Side-chain changes in a minibinder against an EthD domain-containing protein

A proline on one of the target's helices offers its rigid, nonpolar ring for binder side chains to gather around. The target is an EthD domain-containing protein from Pseudomonadota, and its partner is an 85-residue minibinder. Every verdict on binding, like every structure here, is computed rather than measured.

Target sequence: MLKLVAVWSAPKPEDREAFETAYANVHAPLARALPNLTSLETILVAEGLEGAEAGAYRFAIMTWPDKAALERDEQTPEWLALRADAGGMIERFGVTLVSSIGHDG

Starting binder: MSLEERVKEAAIEMAKNSPDPELREAARNPDYELAPVISSPERLENLTEDVIEYSIVYVFKRRKGAKEWEKLPGLRLRDVLKALQ

This is the structural model for those sequences.
């Protein structure tokens, strides 16, 4: 299985409710709309391991059967909508988003 | 026809009559096709007013036969839903 792991930094505390609203009601549904996606997992970080700093605010794990399926999704308007929405959230909330592609290990 | 399909058709019709020339010209050009994309956490008929106020209908164009899409200005879901009334 091919996986994309997206890592979001934390918005300012006063912006977190608005971030969560946009993420849950717009951003995550756009990801779920991808026609070739097998699964979407979304994680809100609660704490760092053993008292360490958490290092991230949210993760998303997106899974496709293979790279060809991802490449087909990259050509869809749904993908472009998801990318546009991510850019809008980055600008609105001043957060970072880092995405990496990998395989089941 | 589902409400989602009706909203997508209404979005294309609104683009044809939009004050925004980028939307209007793309929607009226027979060499292009438009693809509206609605984001919704649940069925449109079940959305709360707050979700509707945040929601955008994304609009993309491509030349017929092309592979790649280009983003156009979006439409507010609220406005598209009003057009169906």
């Amino acid at each position: 299985m091919l996986k994309l792991v997206a890592v979001w930094s934390a918005p300012k505390p006063e912006d977190r409710e608005a971030f969560e609203t946009a993420y849950a009601n717009v951003h995550a549904p756009l990801a779920r709309a991808l026609p070739n996606l097998t699964s979407l997992e979304t994680i809100l970080v609660a704490e760092g391991l053993e008292g360490a700093e958490a290092g991230a605010y949210r993760f998303a794990i997106m899974t496709w059967p293979d790279k060809a399926a991802l490449e087909r999704d990259e050509q869809t308007p749904e993908w472009l909508a998801l990318r546009a929405d991510a850019g809008g959230m980055i600008e609105r909330f001043g957060v970072t988003l880092v995405s990496s592609i990998g395989h089941d290990g | 026809m589902s409400l989602e399909e009706r909203v997508k058709e209404a979005a294309i019709e609104m683009a044809k009559n939009s004050p925004d020339p980028e939307l209007r010209e793309a929607a009226r050009n027979p060499d292009y096709e438009l693809a509206p994309v609605i984001s919704s956490p649940e069925r449109l008929e079940n959305l709360t007013e707050d979700v509707i106020e945040y929601s955008i209908v994304y609009v993309f164009k491509r030349r017929k036969g092309a592979k790649e899409w280009e983003k156009l200005p979006g439409l507010r879901l609220r406005d598209v839903l009003k057009a169906l009334q």

That proline, target Pro77, initially meets binder Ala35, Val37, Phe60 and Trp69. Binder Tyr58 spans target Leu30 and Ala81 and hydrogen-bonds to target Asp85, while binder Ser39, Pro41, Val51 and Tyr54 face the target's helical stretch from Thr21 to Leu30. Each candidate changes binder residues in the incumbent, the best design so far, and is judged against it.

1. What follows from changing serine 40 to asparagine, valine 51 to serine and tyrosine 58 to arginine? Result: The set is predicted to be strongly deleterious, and no reliable pose emerges. Arginine could in principle pair with target Asp85, but it lacks the ring that lies against target Leu30 and Ala81, a possible cost.

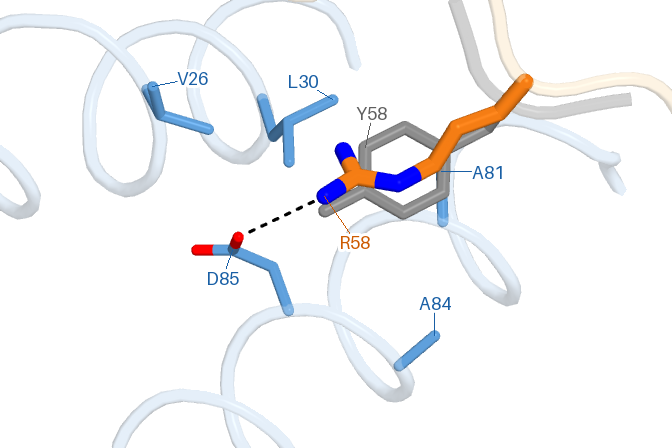
Binder tyrosine 58 to arginine is shown near target Leu30, Ala81 and Asp85, with the old side chain gray, the new one orange and target residues blue. Throughout, dashed lines are the polar contacts of just the one model drawn; a bond that most other predictions lack is treated as absent in the text.

2. How does the binder fare with tyrosine 54 to threonine and tyrosine 58 to histidine? Result: This pair is predicted to be very harmful. The binder's placement becomes uncertain, perhaps because the shorter replacements cannot reach target Thr21 from position 54 or target Asp85 from position 58.

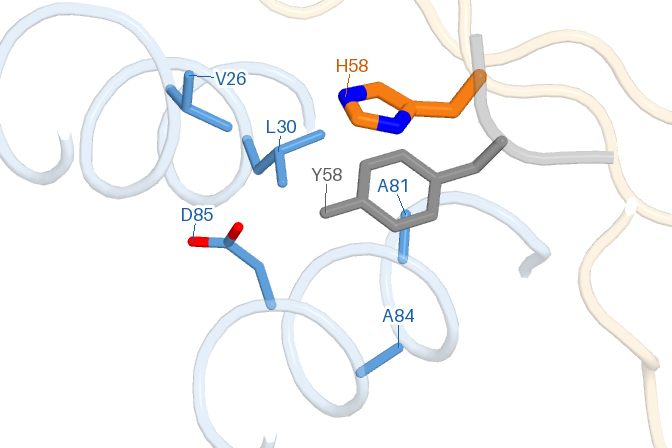
Binder tyrosine 58 to histidine appears beside target Leu30, Ala81 and Asp85.

3. What about valine 51 to phenylalanine, tyrosine 58 to leucine and phenylalanine 60 to alanine? Result: Together they are predicted to be deleterious, with no trustworthy pose. Leucine cannot hydrogen-bond to target Asp85, and alanine offers little to cover target Pro77, Leu80 and Ala81; either loss may matter.

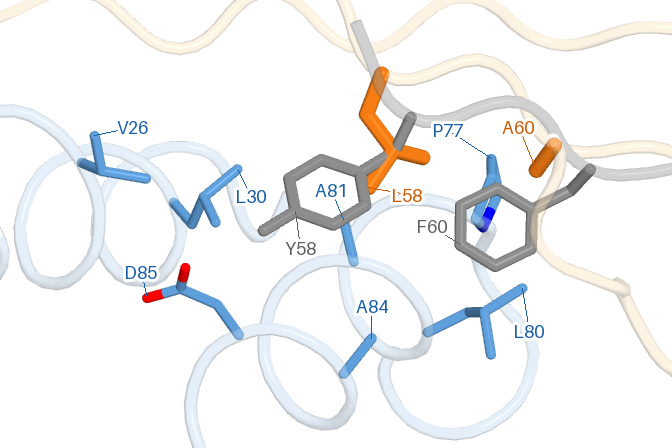
Binder tyrosine 58 to leucine and phenylalanine 60 to alanine are drawn with target Leu30, Pro77, Leu80 and Asp85.

4. What is the effect of valine 37 to lysine, tyrosine 54 to arginine and tyrosine 58 to glycine? Result: The combination is predicted to be severely harmful, leaving the complex ill defined. Lysine brings charge to where valine touches target Pro77, Glu78 and Ala81, and glycine removes a side chain entirely. Any attraction to that glutamate seems insufficient to compensate.

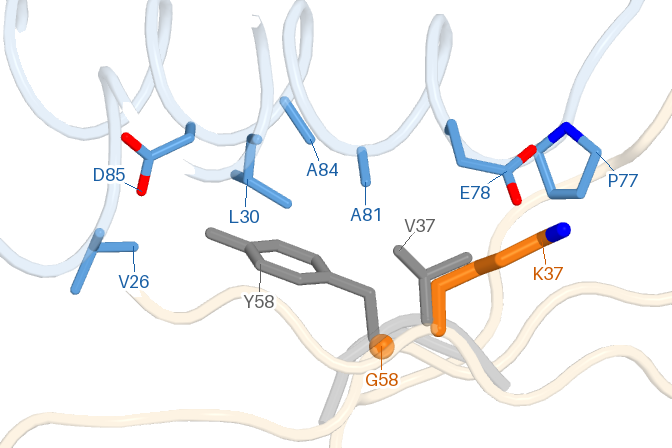
Binder valine 37 to lysine and tyrosine 58 to glycine are overlaid on the earlier pose, near target Leu30, Pro77, Glu78 and Asp85.

5. Where do serine 39 to tyrosine and phenylalanine 60 to valine lead? Result: They are predicted to be highly deleterious, and the binder finds no convincing position. In the incumbent, Ser39 fits against target Val26 and Leu30 and hydrogen-bonds to that valine's backbone. Tyrosine may crowd this spot, while the smaller residue at 60 may cover target Leu80 poorly.

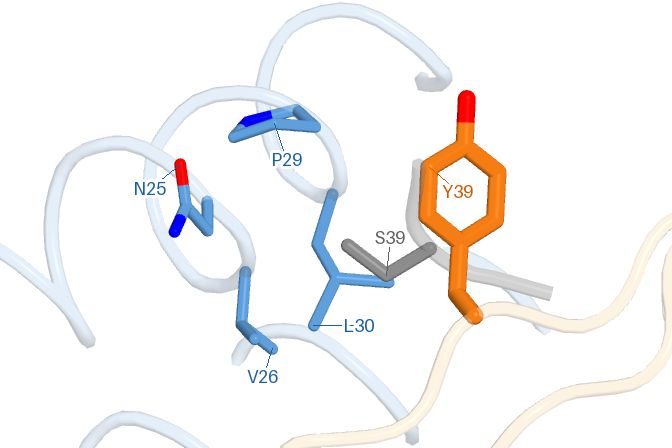
Binder serine 39 to tyrosine is shown with target Asn25, Val26, Pro29 and Leu30.

6. How do alanine 26 to lysine and valine 51 to phenylalanine compare with the incumbent? Result: The changes are predicted to be very harmful, with no dependable pose. Binder Ala26 makes no lasting target contact, whereas binder Val51 rests on target Asn25. Both sit in binder helices, but the contacts do not explain so large a drop.

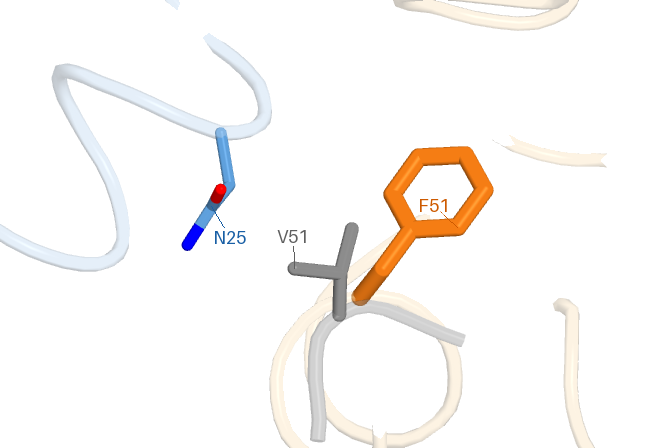
Binder valine 51 to phenylalanine appears next to target Asn25.

7. What happens with alanine 35 to leucine and phenylalanine 60 to methionine? Result: This candidate is predicted to be strongly deleterious and cannot be placed reliably. Both original strand residues touch target Pro77, so added bulk at one and added flexibility at the other may spoil the fit around its ring.

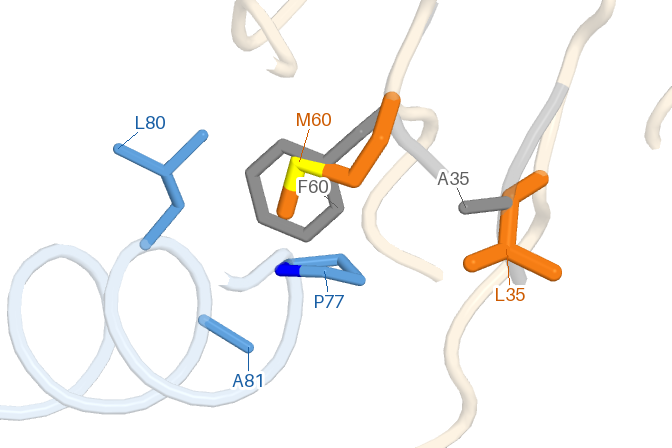
Binder alanine 35 to leucine and phenylalanine 60 to methionine are drawn with target Pro77, Leu80 and Ala81.

8. What comes of tyrosine 58 to leucine with phenylalanine 60 to tyrosine? Result: The exchange is predicted to be harmful, and the pose is uncertain. Position 58 loses the hydroxyl that bonds to target Asp85, while position 60 gains one beside nonpolar target Pro77, Leu80 and Ala81, plausibly a poorer match.

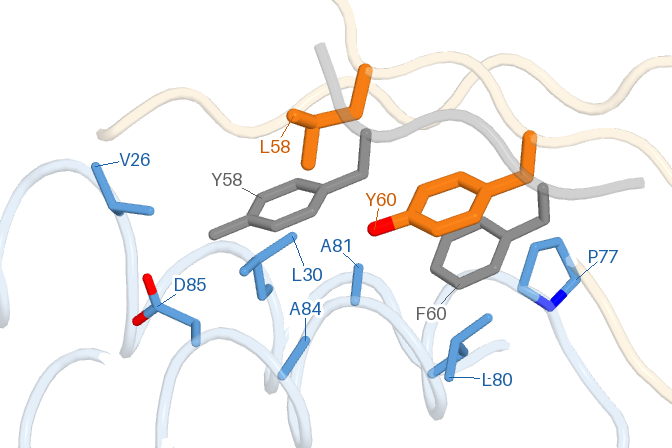
Binder tyrosine 58 to leucine and phenylalanine 60 to tyrosine appear with target Leu30, Pro77, Leu80 and Asp85.

9. What is the effect of serine 40 to alanine and proline 41 to arginine? Result: The pair is predicted to be strongly beneficial, and this candidate replaces the starting design as incumbent. Binder Ser40 only grazes target Asn25 and Pro29, and Pro41 rests on both; afterwards Ala40 has no regular contact and Arg41 lies against target Ala33. Binder Glu42 gains a salt bridge to target Arg32, and binder Tyr54 takes over from Val51 against target Asn25. Removing proline's backbone constraint may let the loop resettle, though neither change is tested alone.

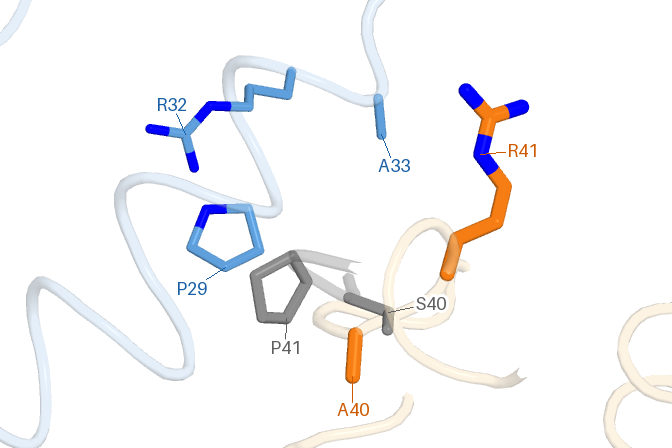
Binder serine 40 to alanine and proline 41 to arginine are shown near target Pro29, Arg32 and Ala33, with the old binder laid onto the new pose.

10. What about arginine 41 to proline with phenylalanine 60 to leucine? Result: These are predicted to be deleterious. Proline returns to target Asn25, the salt bridge to target Arg32 disappears, and leucine keeps target Pro77 and Leu80 but misses Ala81. Hydrogen bonds gained from binder Ser39 and Trp69 to the target backbone apparently do not make up the difference.

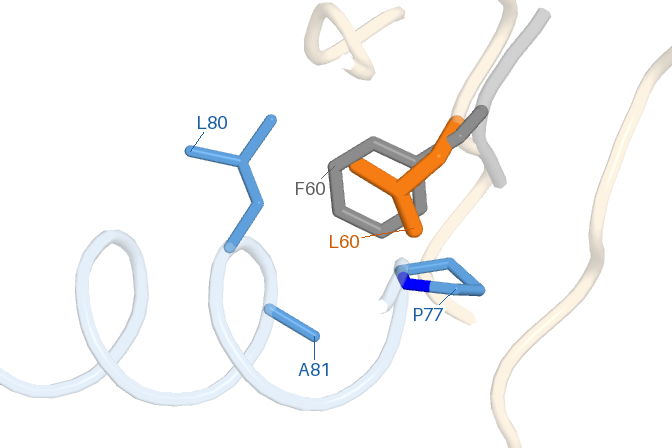
Binder phenylalanine 60 to leucine is drawn beside target Pro77, Leu80 and Ala81.

11. How does the binder respond to arginine 43 to leucine and tryptophan 69 to leucine? Result: Changing both is predicted to be very harmful, and no credible pose remains. Binder Arg43 hydrogen-bonds to target Asn25, and Trp69 covers target Pro77 and Leu80. Leucine supplies neither a polar tip nor a broad ring, which may explain the decline.

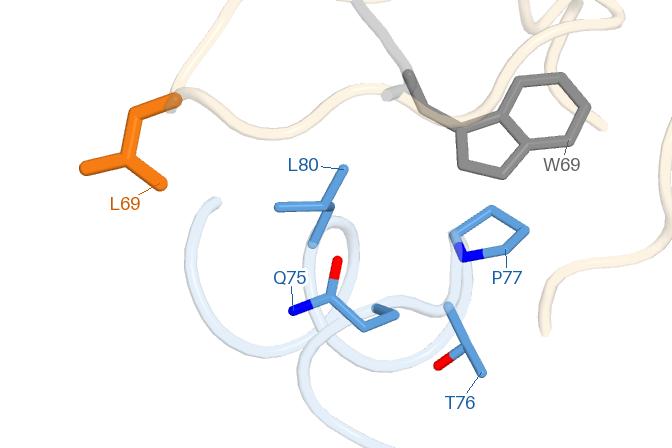
Binder tryptophan 69 to leucine is overlaid on the earlier pose, near target Gln75, Thr76, Pro77 and Leu80.

12. What follows from valine 37 to phenylalanine and arginine 43 to glutamate? Result: They are predicted to be severely deleterious, with the binder's position unresolved. Phenylalanine may be too large for valine's place against target Pro77, Glu78 and Ala81, and glutamate cannot donate a hydrogen bond to target Asn25 as arginine can.

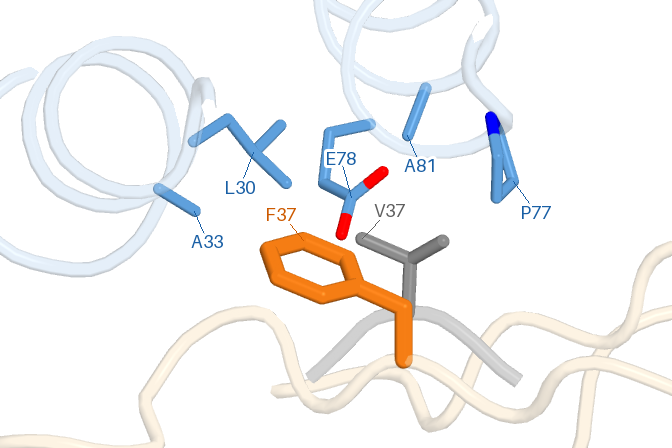
Binder valine 37 to phenylalanine appears among target Pro77, Glu78 and Ala81.

13. Where do serine 39 to threonine and arginine 41 to lysine lead? Result: Although conservative, the pair is predicted to be harmful. Threonine keeps serine's contacts with target Val26 and Leu30, and lysine keeps arginine's with target Ala33, so the contacts leave this outcome unexplained.

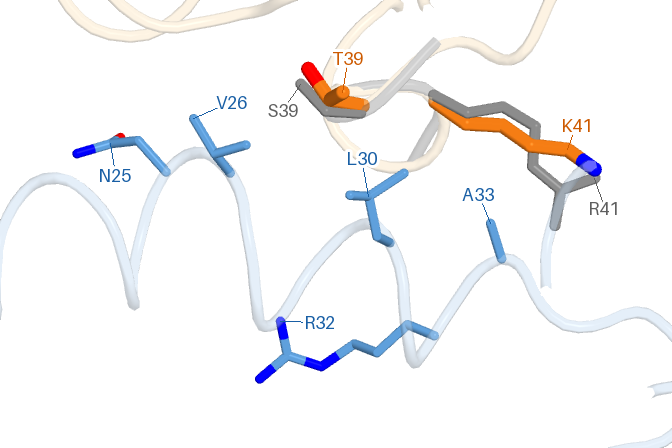
Binder serine 39 to threonine and arginine 41 to lysine are shown with target Val26, Leu30 and Ala33.

14. What happens with serine 39 to valine and aspartate 50 to tyrosine? Result: This combination is predicted to be highly deleterious and yields no reliable pose. Valine puts a branched side chain without a hydroxyl beside target Val26 and Leu30, while tyrosine adds bulk where aspartate just brushes target Asn25. Either could hinder a close approach.

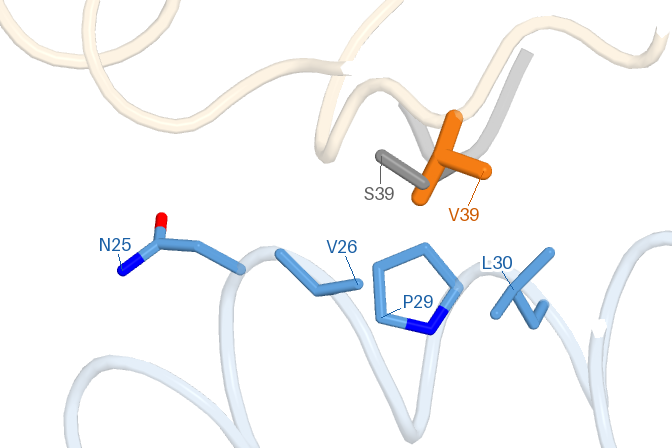
Binder serine 39 to valine is drawn with target Asn25, Val26, Pro29 and Leu30.

15. What comes of valine 51 to alanine and tyrosine 54 to asparagine? Result: These changes are predicted to be helpful and are carried forward. Alanine, like valine, only skims target Asn25, and asparagine retains tyrosine's contacts with target Thr21 and Asn25. Nearby, binder Asp50 now hydrogen-bonds to target Asn25, binder Ser55 bonds to its backbone, and binder Ile56 meets target Val26, although binder Arg41 leaves target Ala33. Smaller side chains may let this binder helix sit closer.

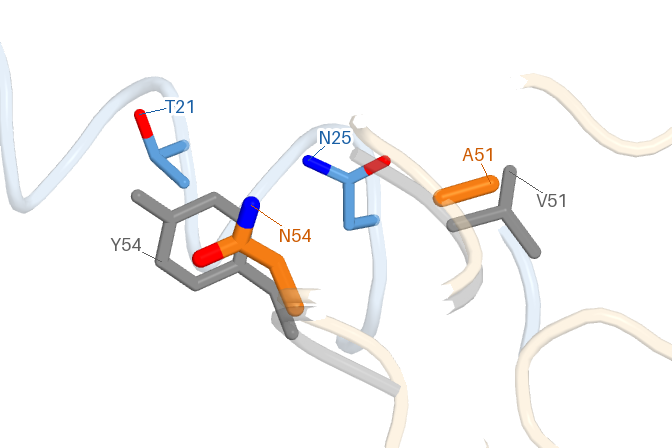
Binder valine 51 to alanine and tyrosine 54 to asparagine appear beside target Thr21 and Asn25.

16. How do glutamate 42 to aspartate and phenylalanine 60 to tryptophan fare? Result: The pair is predicted to be very harmful. Binder Glu42 has no stable contact in this incumbent, whereas aspartate forms a salt bridge with target Arg32. Tryptophan keeps phenylalanine's partners, reaches target Ala84 and hydrogen-bonds to the backbone of target Pro77. These gains do not explain the outcome, and they show that added contacts need not improve a design.

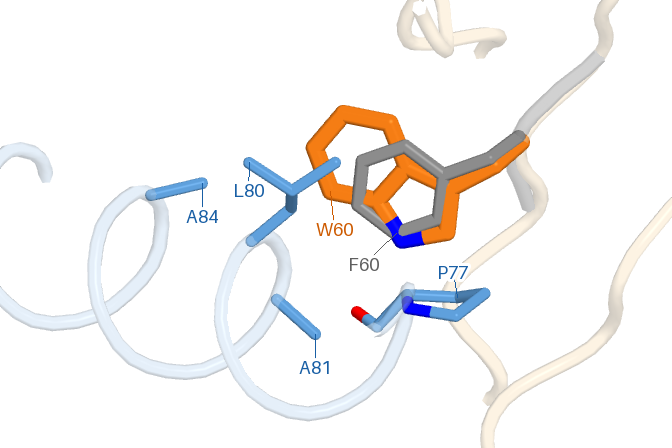
Binder phenylalanine 60 to tryptophan is shown with target Pro77, Leu80, Ala81 and Ala84.

17. What about aspartate 50 to glutamate, phenylalanine 60 to leucine and lysine 67 to leucine? Result: The set is predicted to be beneficial and gives a new incumbent. Glutamate keeps the hydrogen bond to target Asn25 and also lies against it, perhaps through its extra length. Binder Leu60 holds target Pro77 and Leu80 but gives up Ala81, and Leu67 brushes target Gln75 where lysine has no steady partner. Binder Arg43 gains hydrogen bonds to target Asn25, as does binder Trp69 to the backbone of target Gln75. Leucine 60 also occurs in candidate 10, so its own contribution is unclear.

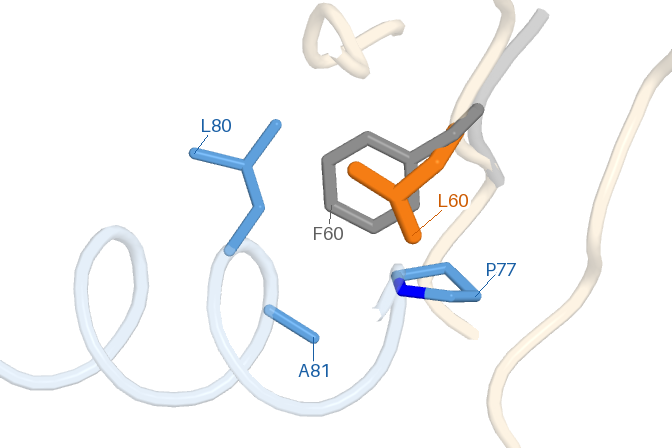
Binder phenylalanine 60 to leucine appears with target Pro77, Leu80 and Ala81.

18. What is the effect of arginine 43 to alanine, alanine 51 to phenylalanine and tyrosine 58 to proline? Result: Together they are predicted to be deleterious. Phenylalanine gains packing against target Asn25 and Pro29, and proline still touches target Leu30 and Ala81. However, the hydrogen bonds from position 43 to target Asn25 and from 58 to target Asp85 vanish, and binder Ser39 loses its contacts. Those losses probably outweigh the gain.

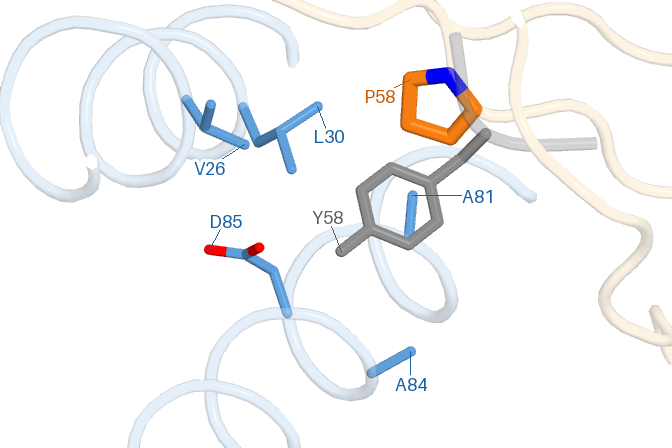
Binder tyrosine 58 to proline is drawn near target Leu30, Ala81 and Asp85.

19. What follows from valine 37 to alanine, glutamate 42 to tryptophan and serine 55 to histidine? Result: This candidate is predicted to be strongly harmful, with no convincing pose, so the incumbent stands. Alanine may leave a gap at target Pro77, Glu78 and Ala81. The new rings may also fit poorly where glutamate rests on target Arg32 and serine grazes target Asn25 and Val26.

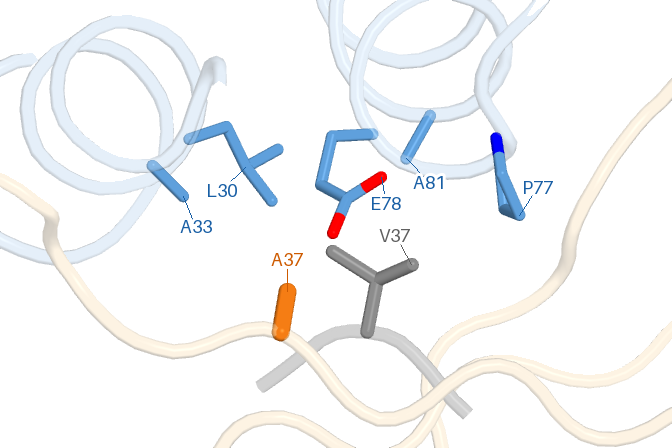
Binder valine 37 to alanine is shown beside target Pro77, Glu78 and Ala81.

The best design overall is candidate 17, which also carries the changes from candidates 9 and 15. Its interface is modelled with confidence and is predicted to be far better than the starting one.

Final binder: MSLEERVKEAAIEMAKNSPDPELREAARNPDYELAPVISARERLENLTEEAIENSIVYVLKRRKGALEWEKLPGLRLRDVLKALQ

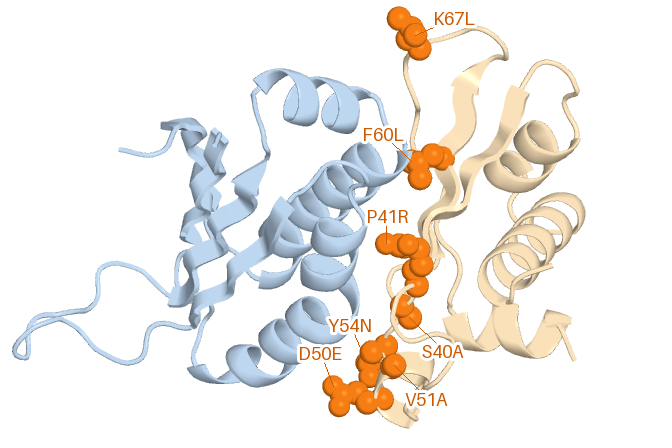
The whole final complex shows the target in pale blue and the binder in pale orange, with side chains that differ from the start as orange spheres.

The predictions favor a well-fitted nonpolar surface around target Pro77, Leu80 and Ala81. The binder supplies it with small Ala35, medium-sized Val37, leucine or phenylalanine at 60, and Trp69, which also hydrogen-bonds to the target backbone. Binder Tyr58 offers a ring for target Leu30 and Ala81 and a hydroxyl for target Asp85. Every candidate replacing it fares worse, though always with other changes present.

Around target Asn25, the predictions favor polar partners: binder Ser39, Arg43 and Glu50 make hydrogen bonds, with compact Ala51 and Asn54 alongside and Ile56 against target Val26. In the binder loop, they prefer Ala40 with Arg41 to the original serine and proline, with Glu42 lying against target Arg32.

They disfavor combinations that enlarge binder Ser39, resize Val37, put phenylalanine at 51 or tryptophan at 60, or strip the hydrogen-bonding groups from Arg43, Tyr58 or Trp69. Because every candidate bundles changes, each preference at a single position remains an inference.